The target was the TraY domain-containing protein from Serratia.

Target sequence: MKNKKSKSEHEYPAIRITIDISSDTNRKLSLSAKRSGRAKRQEAGIRLSDHLDSFIDISTDAIQLSKLQLEPDAEYPAISITVDISPETNRKLSLSAKRWGRAKRQEAGIRLDHHLDIITDIATEGKRFLR

Starting binder sequence: MSEEQRKALESYKKGYADEALYLAKLYKELKAEGGDKEELEAIKTAVKIYVRLVNYISYILNVFN

In silico complex, binder last:
Amino acid sequence: MKNKKSKSEHEYPAIRITIDISSDTNRKLSLSAKRSGRAKRQEAGIRLSDHLDSFIDISTDAIQLSKLQLEPDAEYPAISITVDISPETNRKLSLSAKRWGRAKRQEAGIRLDHHLDIITDIATEGKRFLR
Amino acid sequence: MSEEQRKALESYKKGYADEALYLAKLYKELKAEGGDKEELEAIKTAVKIYVRLVNYISYILNVFN
């Protein structure tokens, strides 16, 4: 009997996405990555995966607030990061983005920022440490 | 979590979100007027605090669904 990959792995492969992150998100991500000893893109990937496992949707208030843009921090500029995501994370991200009419990279950025606000540190296996 | 507790948290979340939006608007107005740098930084910090509170309440509501 042949082993077959799930339907989700056939339709939603592992991919690499580029996420534009704000100055403030970059600050939070940079400090978090430094504490964990991980590269920023690795930290972002772990946090994005964990957020998608925990939240089907983000509340309307959090989405509205994610659009606020204040003076950027000179030490932490807005940047783009490239994140590798697994088939399952891609599936959840793709469906969430489609449900809300957002591009996948926009959805990922919002979820990453939300996660950084609520989960101070995260283990490699997605174990959470609340603030 | 009781329904009463959930409704209270939703109300607090709404209030903090409204405050964050108000302060963000105030920041932009004062910035455009050439406002005091220390005051602008204090307002920006307050906005970040209220945004974090909204995000944290959203997490609590999700975990105790």
């Amino acid at each position: 009997m042949k082993n077959k990959k799930s339907k989700s792995e056939h339709e939603y492969p592992a991919i690499r996405i580029t996420i534009d992150i704000s100055s403030d998100t970059n600050r939070k991500l940079s400090l978090s990555a430094k504490r964990s000893g991980r590269a920023k893109r690795q930290e972002a990937g772990i946090r994005l995966s964990d957020h998608l496992d925990s939240f089907i949707d983000i509340s309307t208030d959090a989405i509205q607030l994610s659009k606020l843009q204040l003076e950027p921090d000179a030490e932490y500029p807005a940047i783009s990061i490239t994140v590798d995501i697994s088939p399952e994370t891609n599936r959840k991200l793709s469906l969430s983005a489609k449900r809300w009419g957002r591009a996948k990279r926009q959805e990922a950025g919002i979820r990453l920022d939300h996660h950084l606000d609520i989960i101070t540190d995260i283990a490699t296996e997605g174990k959470r440490f609340l603030r | 979590m009781s329904e009463e507790q959930r409704k209270a948290l939703e109300s607090y979340k709404k209030g903090y979100a409204d405050e964050a939006l108000y302060l963000a608007k105030l920041y932009k107005e004062l910035k455009a007027e050439g406002g005091d740098k220390e005051e602008l930084e204090a307002i920006k910090t307050a906005v970040k605090i209220y945004v974090r509170l909204v995000n944290y309440i959203s997490y609590i509501l999700n975990v105790f669904n």

All structures and effects on binding described here came from computational prediction, and none was measured in the laboratory.

## Round 1: K44N+V51Y

In the binder's second helix, K44 touched target L70 and hydrogen-bonded to the E71 backbone, while V51 lay against target L65. After K44N+V51Y, predicted affinity was about level with that of the starting design, which remained the working design. N44 touched only target E71, whereas Y51 spread over target A62, L65 and S66 and hydrogen-bonded to D113. Gains at one position may have offset losses at the other.

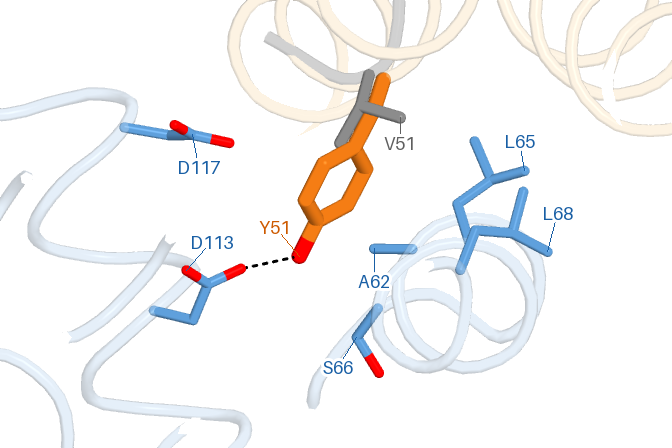
V51Y beside target A62, L65, S66 and D113, with the old side chain in gray, the new one in orange and target residues in blue. Throughout, dashed lines are the polar contacts of just the one model drawn; the discussion ignores those that don't recur across predictions.

## Round 2: S58D

Binder S58, late in the second helix, hydrogen-bonded to target S59. The S58D variant was predicted to bind far more strongly and became the working design. D58 kept that bond and added one to target H114, while binder R52 gained a bond to the target's D117 backbone. A carboxylate can accept hydrogen bonds from a serine and a histidine at once, which probably explained the gain.

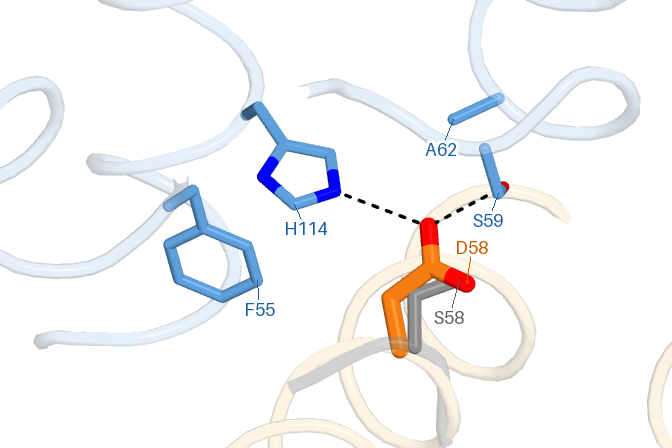
S58D with target S59 and H114.

## Round 3: L26I+Y56R

L26, in the binder's first helix, had no steady target contact, and Y56, in the second, only grazed target I118. In comparison to the working design, L26I+Y56R showed a gain in predicted affinity, and both replacements were carried forward. I26 likewise made no lasting contact, but R56 hydrogen-bonded to the backbone of target D117 and R131. A flexible polar side chain may have suited this site better than a ring, although the replacements were not separated.

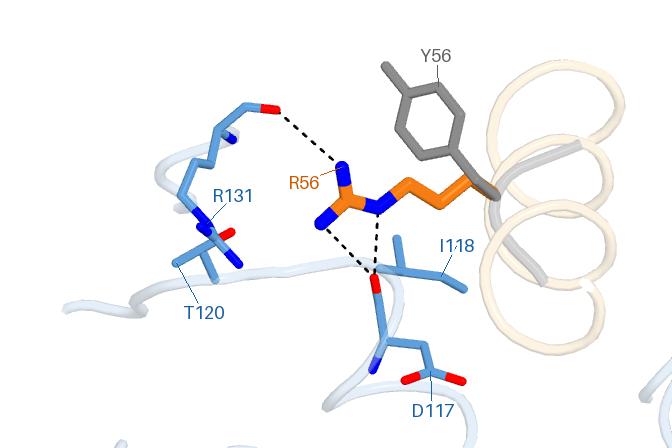
Y56R with target D117, I118 and R131.

## Round 4: L21R

Binder L21, in the first helix, rested against target Q64 and L65. With L21R installed, the design was predicted to be a far inferior binder and was dropped. R21 formed a salt bridge with target D61 and a hydrogen bond with Q64, but left L65, and binder K13 lost its contact with D61. The new polar bonds apparently could not repay the loss of hydrophobic packing.

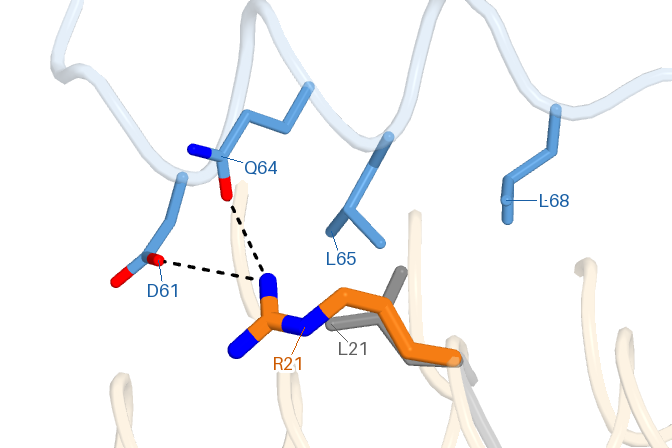
L21R with target D61, Q64 and L65.

## Round 5: R56Y+D58I

Binder R56 bonded to the backbone of target D117 and R131, and binder D58 to target S59 and H114. For the R56Y+D58I variant, predicted affinity fell steeply, and the working design was retained. Y56 leaned on target I118, and the new isoleucine touched target S59, A62 and H114. Neither kept its predecessor's hydrogen bonds, so exchanging polar pairing for simple packing was the likely cost.

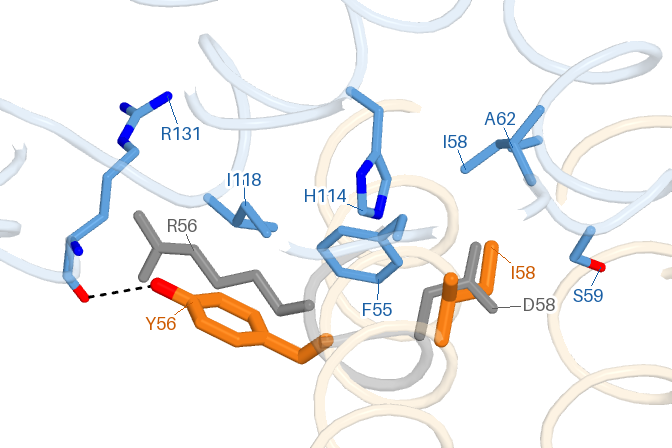
R56Y+D58I with target S59, A62, H114 and I118.

## Round 6: R56Q

This replacement changed only the binder arginine that reached the backbone of target D117 and R131. Carrying R56Q, the binder formed a predicted interaction that roughly matched that of the working design, which stayed in place. Q56 kept the bond to D117 alone, suggesting that both the positive charge and the bond to R131 were dispensable.

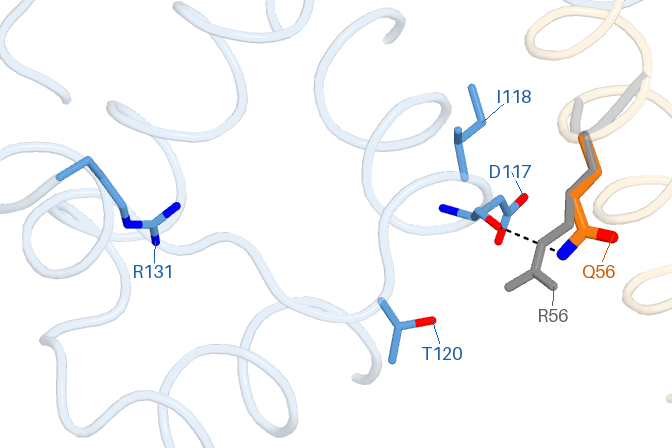
R56Q with target D117 and R131.

## Round 7: V47I+R56K

In the binder's second helix, V47 sat against target L70, and R56 bonded to the target backbone at D117 and R131. After V47I+R56K, predicted affinity was essentially unchanged, and neither replacement was adopted. I47 still met L70, while K56 only brushed target D117 and I118. Unless I47 compensated, the backbone bonds at position 56 mattered little, and the gain in round 3 may have owed more to removing tyrosine or to L26I.

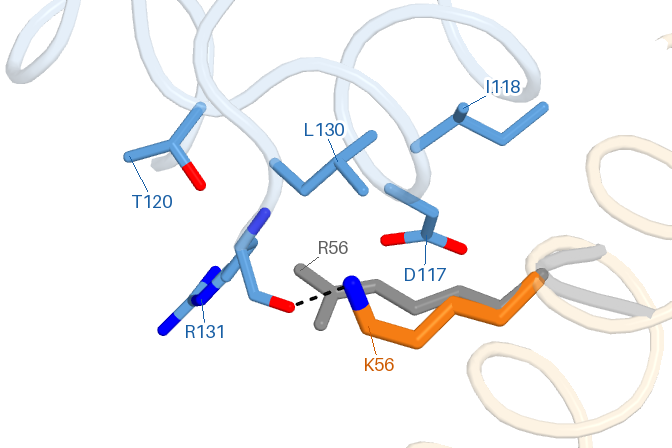
R56K with target D117, I118 and R131.

## Round 8: A20I

Binder A20, in the first helix, lay at the margin of contact with target L65 and L68. The A20I variant was predicted to bind far less strongly than the working design and was discarded. It could not be placed reliably on the target, so no contacts were available to explain the loss. A bulkier, branched side chain may have crowded the approach to the leucines.

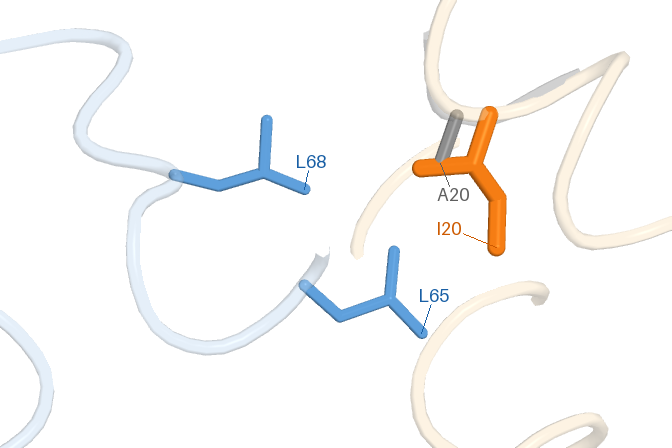
A20I with target L65 and L68.

## Round 9: A17F+K44R

A17, in the binder's first helix, touched target D61, while binder K44 met target L70 and the E71 backbone. Compared with the working design, A17F+K44R showed a loss of predicted affinity and was set aside. R44 reproduced the lysine's contacts. F17 extended to target Q64 and L65, while binder L21 lost Q64, so the ring may have competed with its neighbor, though its effect was not isolated.

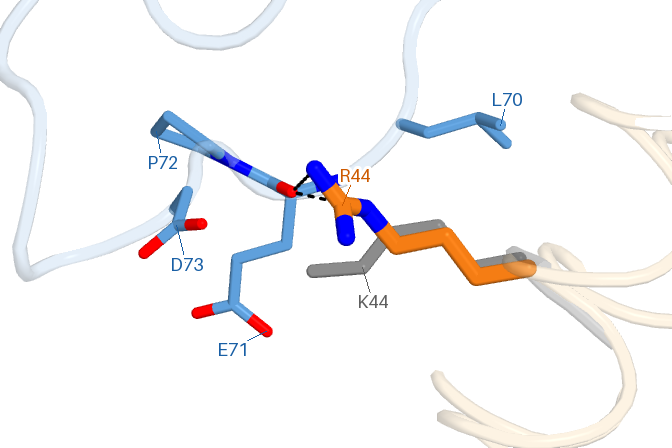
K44R with target L70 and E71.

## Round 10: D58Y

Binder D58 lay against target H114 and hydrogen-bonded to both it and S59. With D58Y installed, the design proved a much poorer binder in the prediction and was not kept. Y58 touched target F55, S59 and H114 and bonded to the D57 backbone, but both original hydrogen bonds disappeared. Because this replacement came alone, it strengthened the inference that the site favored a compact hydrogen-bond acceptor over a broad contact surface.

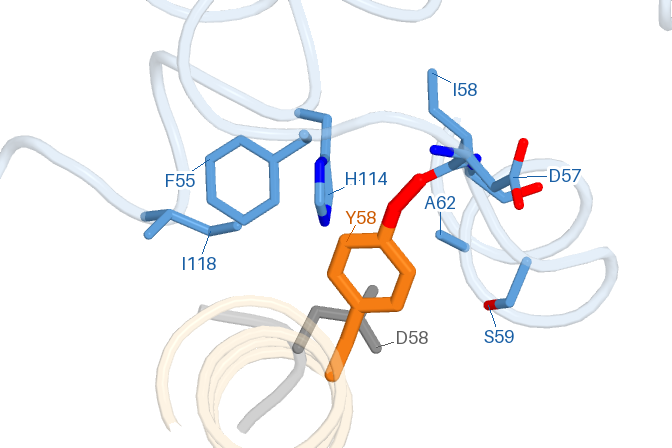
D58Y with target F55, D57, S59 and H114.

## Round 11: A20I+K48D

Binder A20 skimmed target L65 and L68, while K48, in the second helix, formed a salt bridge with target D24 close to the like-charged R27. For A20I+K48D, predicted affinity dropped sharply, leaving the working design unchanged. I20 reached L65, but binder L21 and A24 lost L65 and L68 respectively, consistent with crowding. D48 gave up the salt bridge and scarcely reached target R131. Since A20I had been costly alone, the charge reversal's share was uncertain.

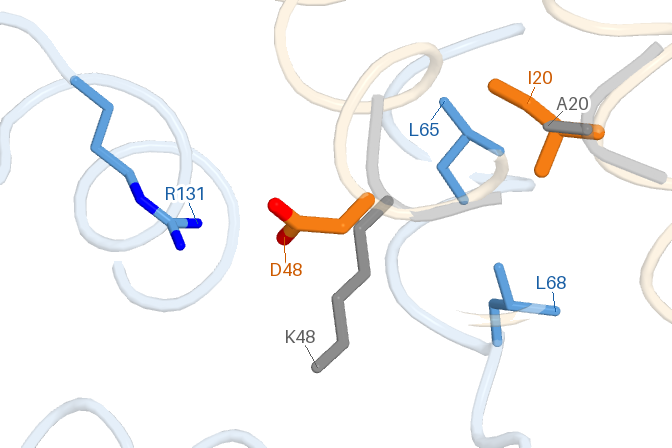
A20I+K48D with target L65, L68 and R131, the old binder laid onto the new pose.

## Round 12: Y59N

Binder Y59, near the end of the second helix, covered target F55, I118, I119 and L130. Carrying Y59N, the binder was predicted to interact about as strongly as the working design, which was retained. N59 kept only F55 and I118. The ring's further reach to I119 and L130 therefore seemed to contribute little.

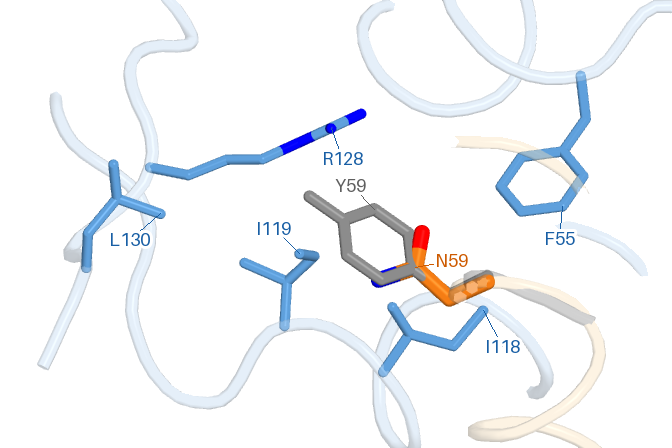
Y59N with target F55, I118, I119 and L130.

## Round 13: K31R+N55Q

K31, in the binder's first helix, formed a salt bridge with target E71. N55, in the second, nestled among target H114, D117 and I118 and hydrogen-bonded to D117. After K31R+N55Q, the binder showed a large loss in predicted affinity, and the pair was rejected. R31 traded its salt bridge for a bond to the target's L70 backbone, and Q55 bonded to H114 instead of D117. Though chemically conservative, both replacements changed reach and partner, and either could have been responsible.

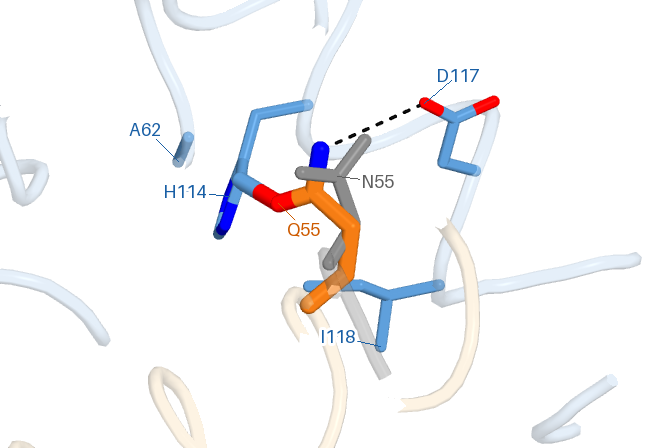
N55Q with target H114, D117 and I118.

## Round 14: K48I+N62S

Binder K48 paired with target D24, while N62, near the binder's C-terminus, touched target F55 and hydrogen-bonded to the S54 backbone. The K48I+N62S variant was predicted to bind much more weakly, so the working design stood. I48 and S62 still touched D24 and F55 respectively, but the salt bridge and hydrogen bond were gone. Losing one or both probably caused the decline.

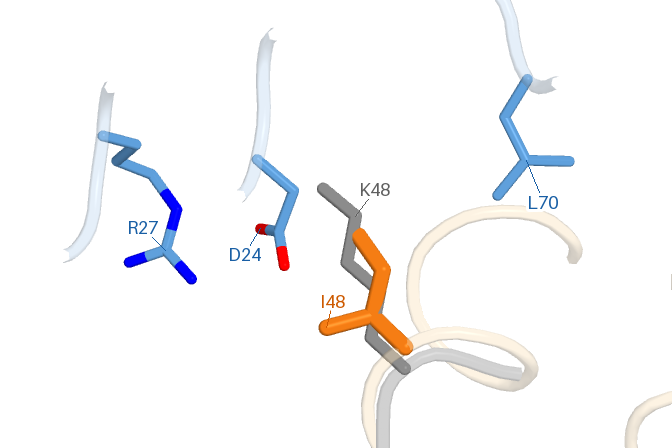
K48I with target D24 and R27.

## Round 15: A17I+D58I

Binder A17 adjoined target D61, and binder D58 bridged target S59 and H114. Relative to the working design, A17I+D58I lost predicted affinity and was not pursued. I17 added contact with target L65, while binder L21 lost both Q64 and L65. The isoleucine at 58 again touched target S59, A62 and H114 without hydrogen bonding. Displacement of L21 and loss of the aspartate's bonds were both plausible causes.

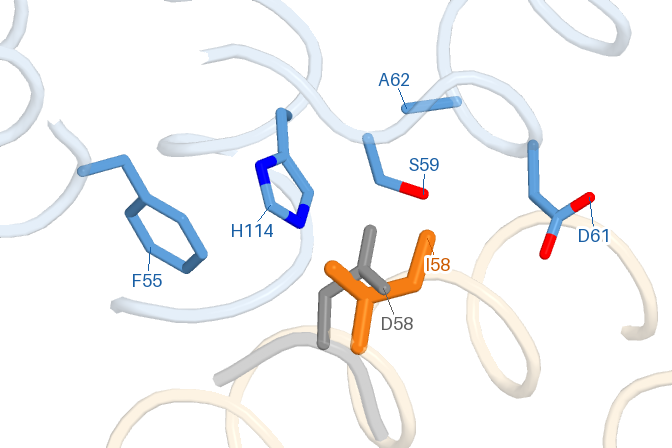
D58I with target S59, A62 and H114.

## Round 16: A17P+Y59V

Binder A17 met target D61, and binder Y59 lay across target F55, I118, I119 and L130. With A17P+Y59V installed, the binder was predicted to be greatly inferior, and the working design was kept. No dependable bound arrangement emerged. Proline disrupts helical hydrogen bonding and position 59 had already tolerated a smaller residue, making A17P the likelier, though unproven, cause.

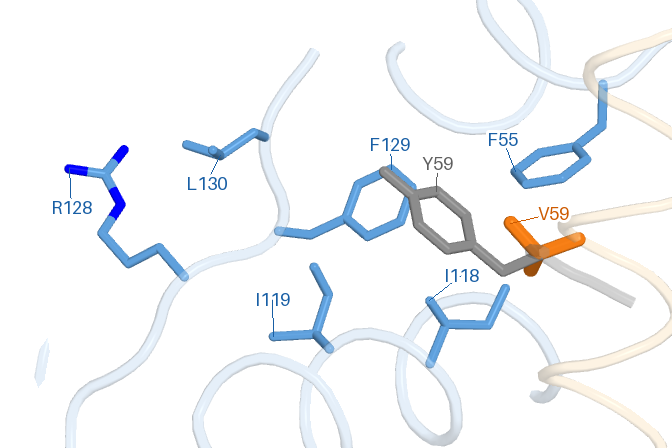
Y59V with target F55, I118, I119 and L130.

## Round 17: K13D

Binder K13, in the first helix, rested against target D61. For the K13D variant, predicted affinity fell far below that of the working design, and the lysine was retained. D13 placed a negative charge beside D61, and repulsion between the carboxylates was the probable reason.

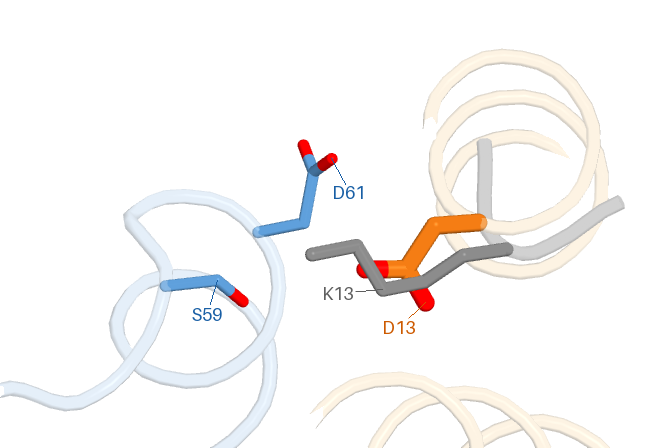
K13D with target S59 and D61.

## Round 18: V51E+R56Y

Binder V51 contacted target L65, and binder R56 bonded to the backbone of target D117 and R131. Carrying V51E+R56Y, the binder formed a far weaker predicted interaction, and neither replacement was kept. E51 still touched L65 but brought its charge close to target D113 and D117, while Y56 only grazed I118. Repulsion probably contributed, although the returning tyrosine may have shared the cost.

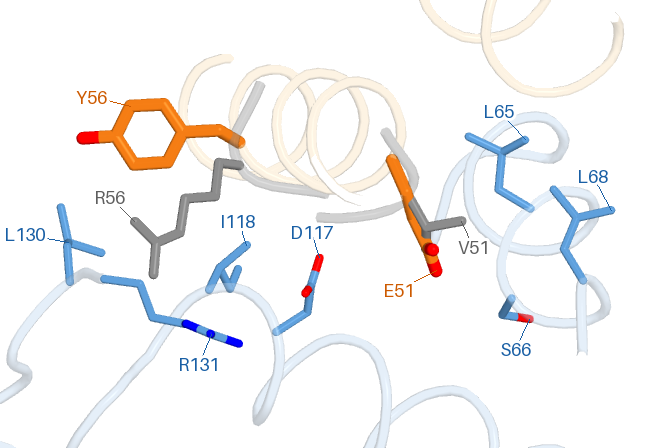
V51E+R56Y with target L65, D117 and I118.

## The final design and the target's preferences

The best design overall carried L26I+Y56R+S58D. It had a confidently modelled interface and was predicted to bind far more strongly than the starting design.

Final binder sequence: MSEEQRKALESYKKGYADEALYLAKIYKELKAEGGDKEELEAIKTAVKIYVRLVNRIDYILNVFN

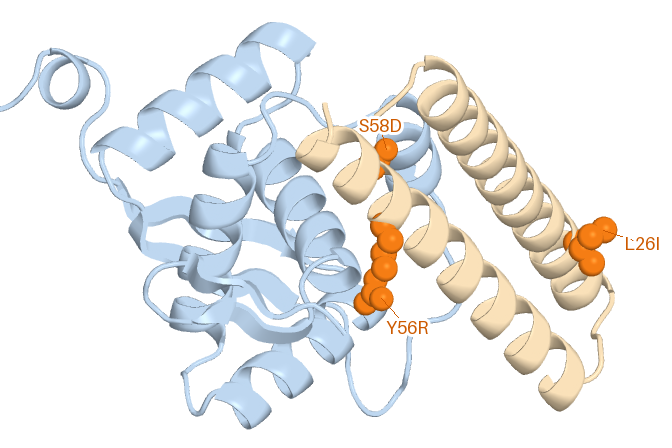
The final complex, with the target in pale blue, the binder in pale orange and side chains differing from the start as orange spheres.

The predictions most clearly favored aspartate at binder position 58, bonding to target S59 and H114. Along the target's L65, L68 and L70, they favored a close hydrophobic fit, with leucine at binder position 21, alanine at 20 and probably a small residue at 17. Binder A24, Y27, V47, V51 and V54 completed this surface. Near target D61, binder position 13 favored lysine over aspartate.

Evidence from paired replacements more tentatively supported keeping binder K31, K48, N55 and N62, opposite target E71, D24, D117 and the S54 backbone respectively. Position 56 accepted arginine, glutamine or, alongside V47I, lysine, and position 59 did not need its ring.

The predictions disfavored acidic residues facing target D61, D113 or D117, arginine in place of binder L21, added bulk or proline on the first helix's binding face, and hydrophobic replacements for binder D58.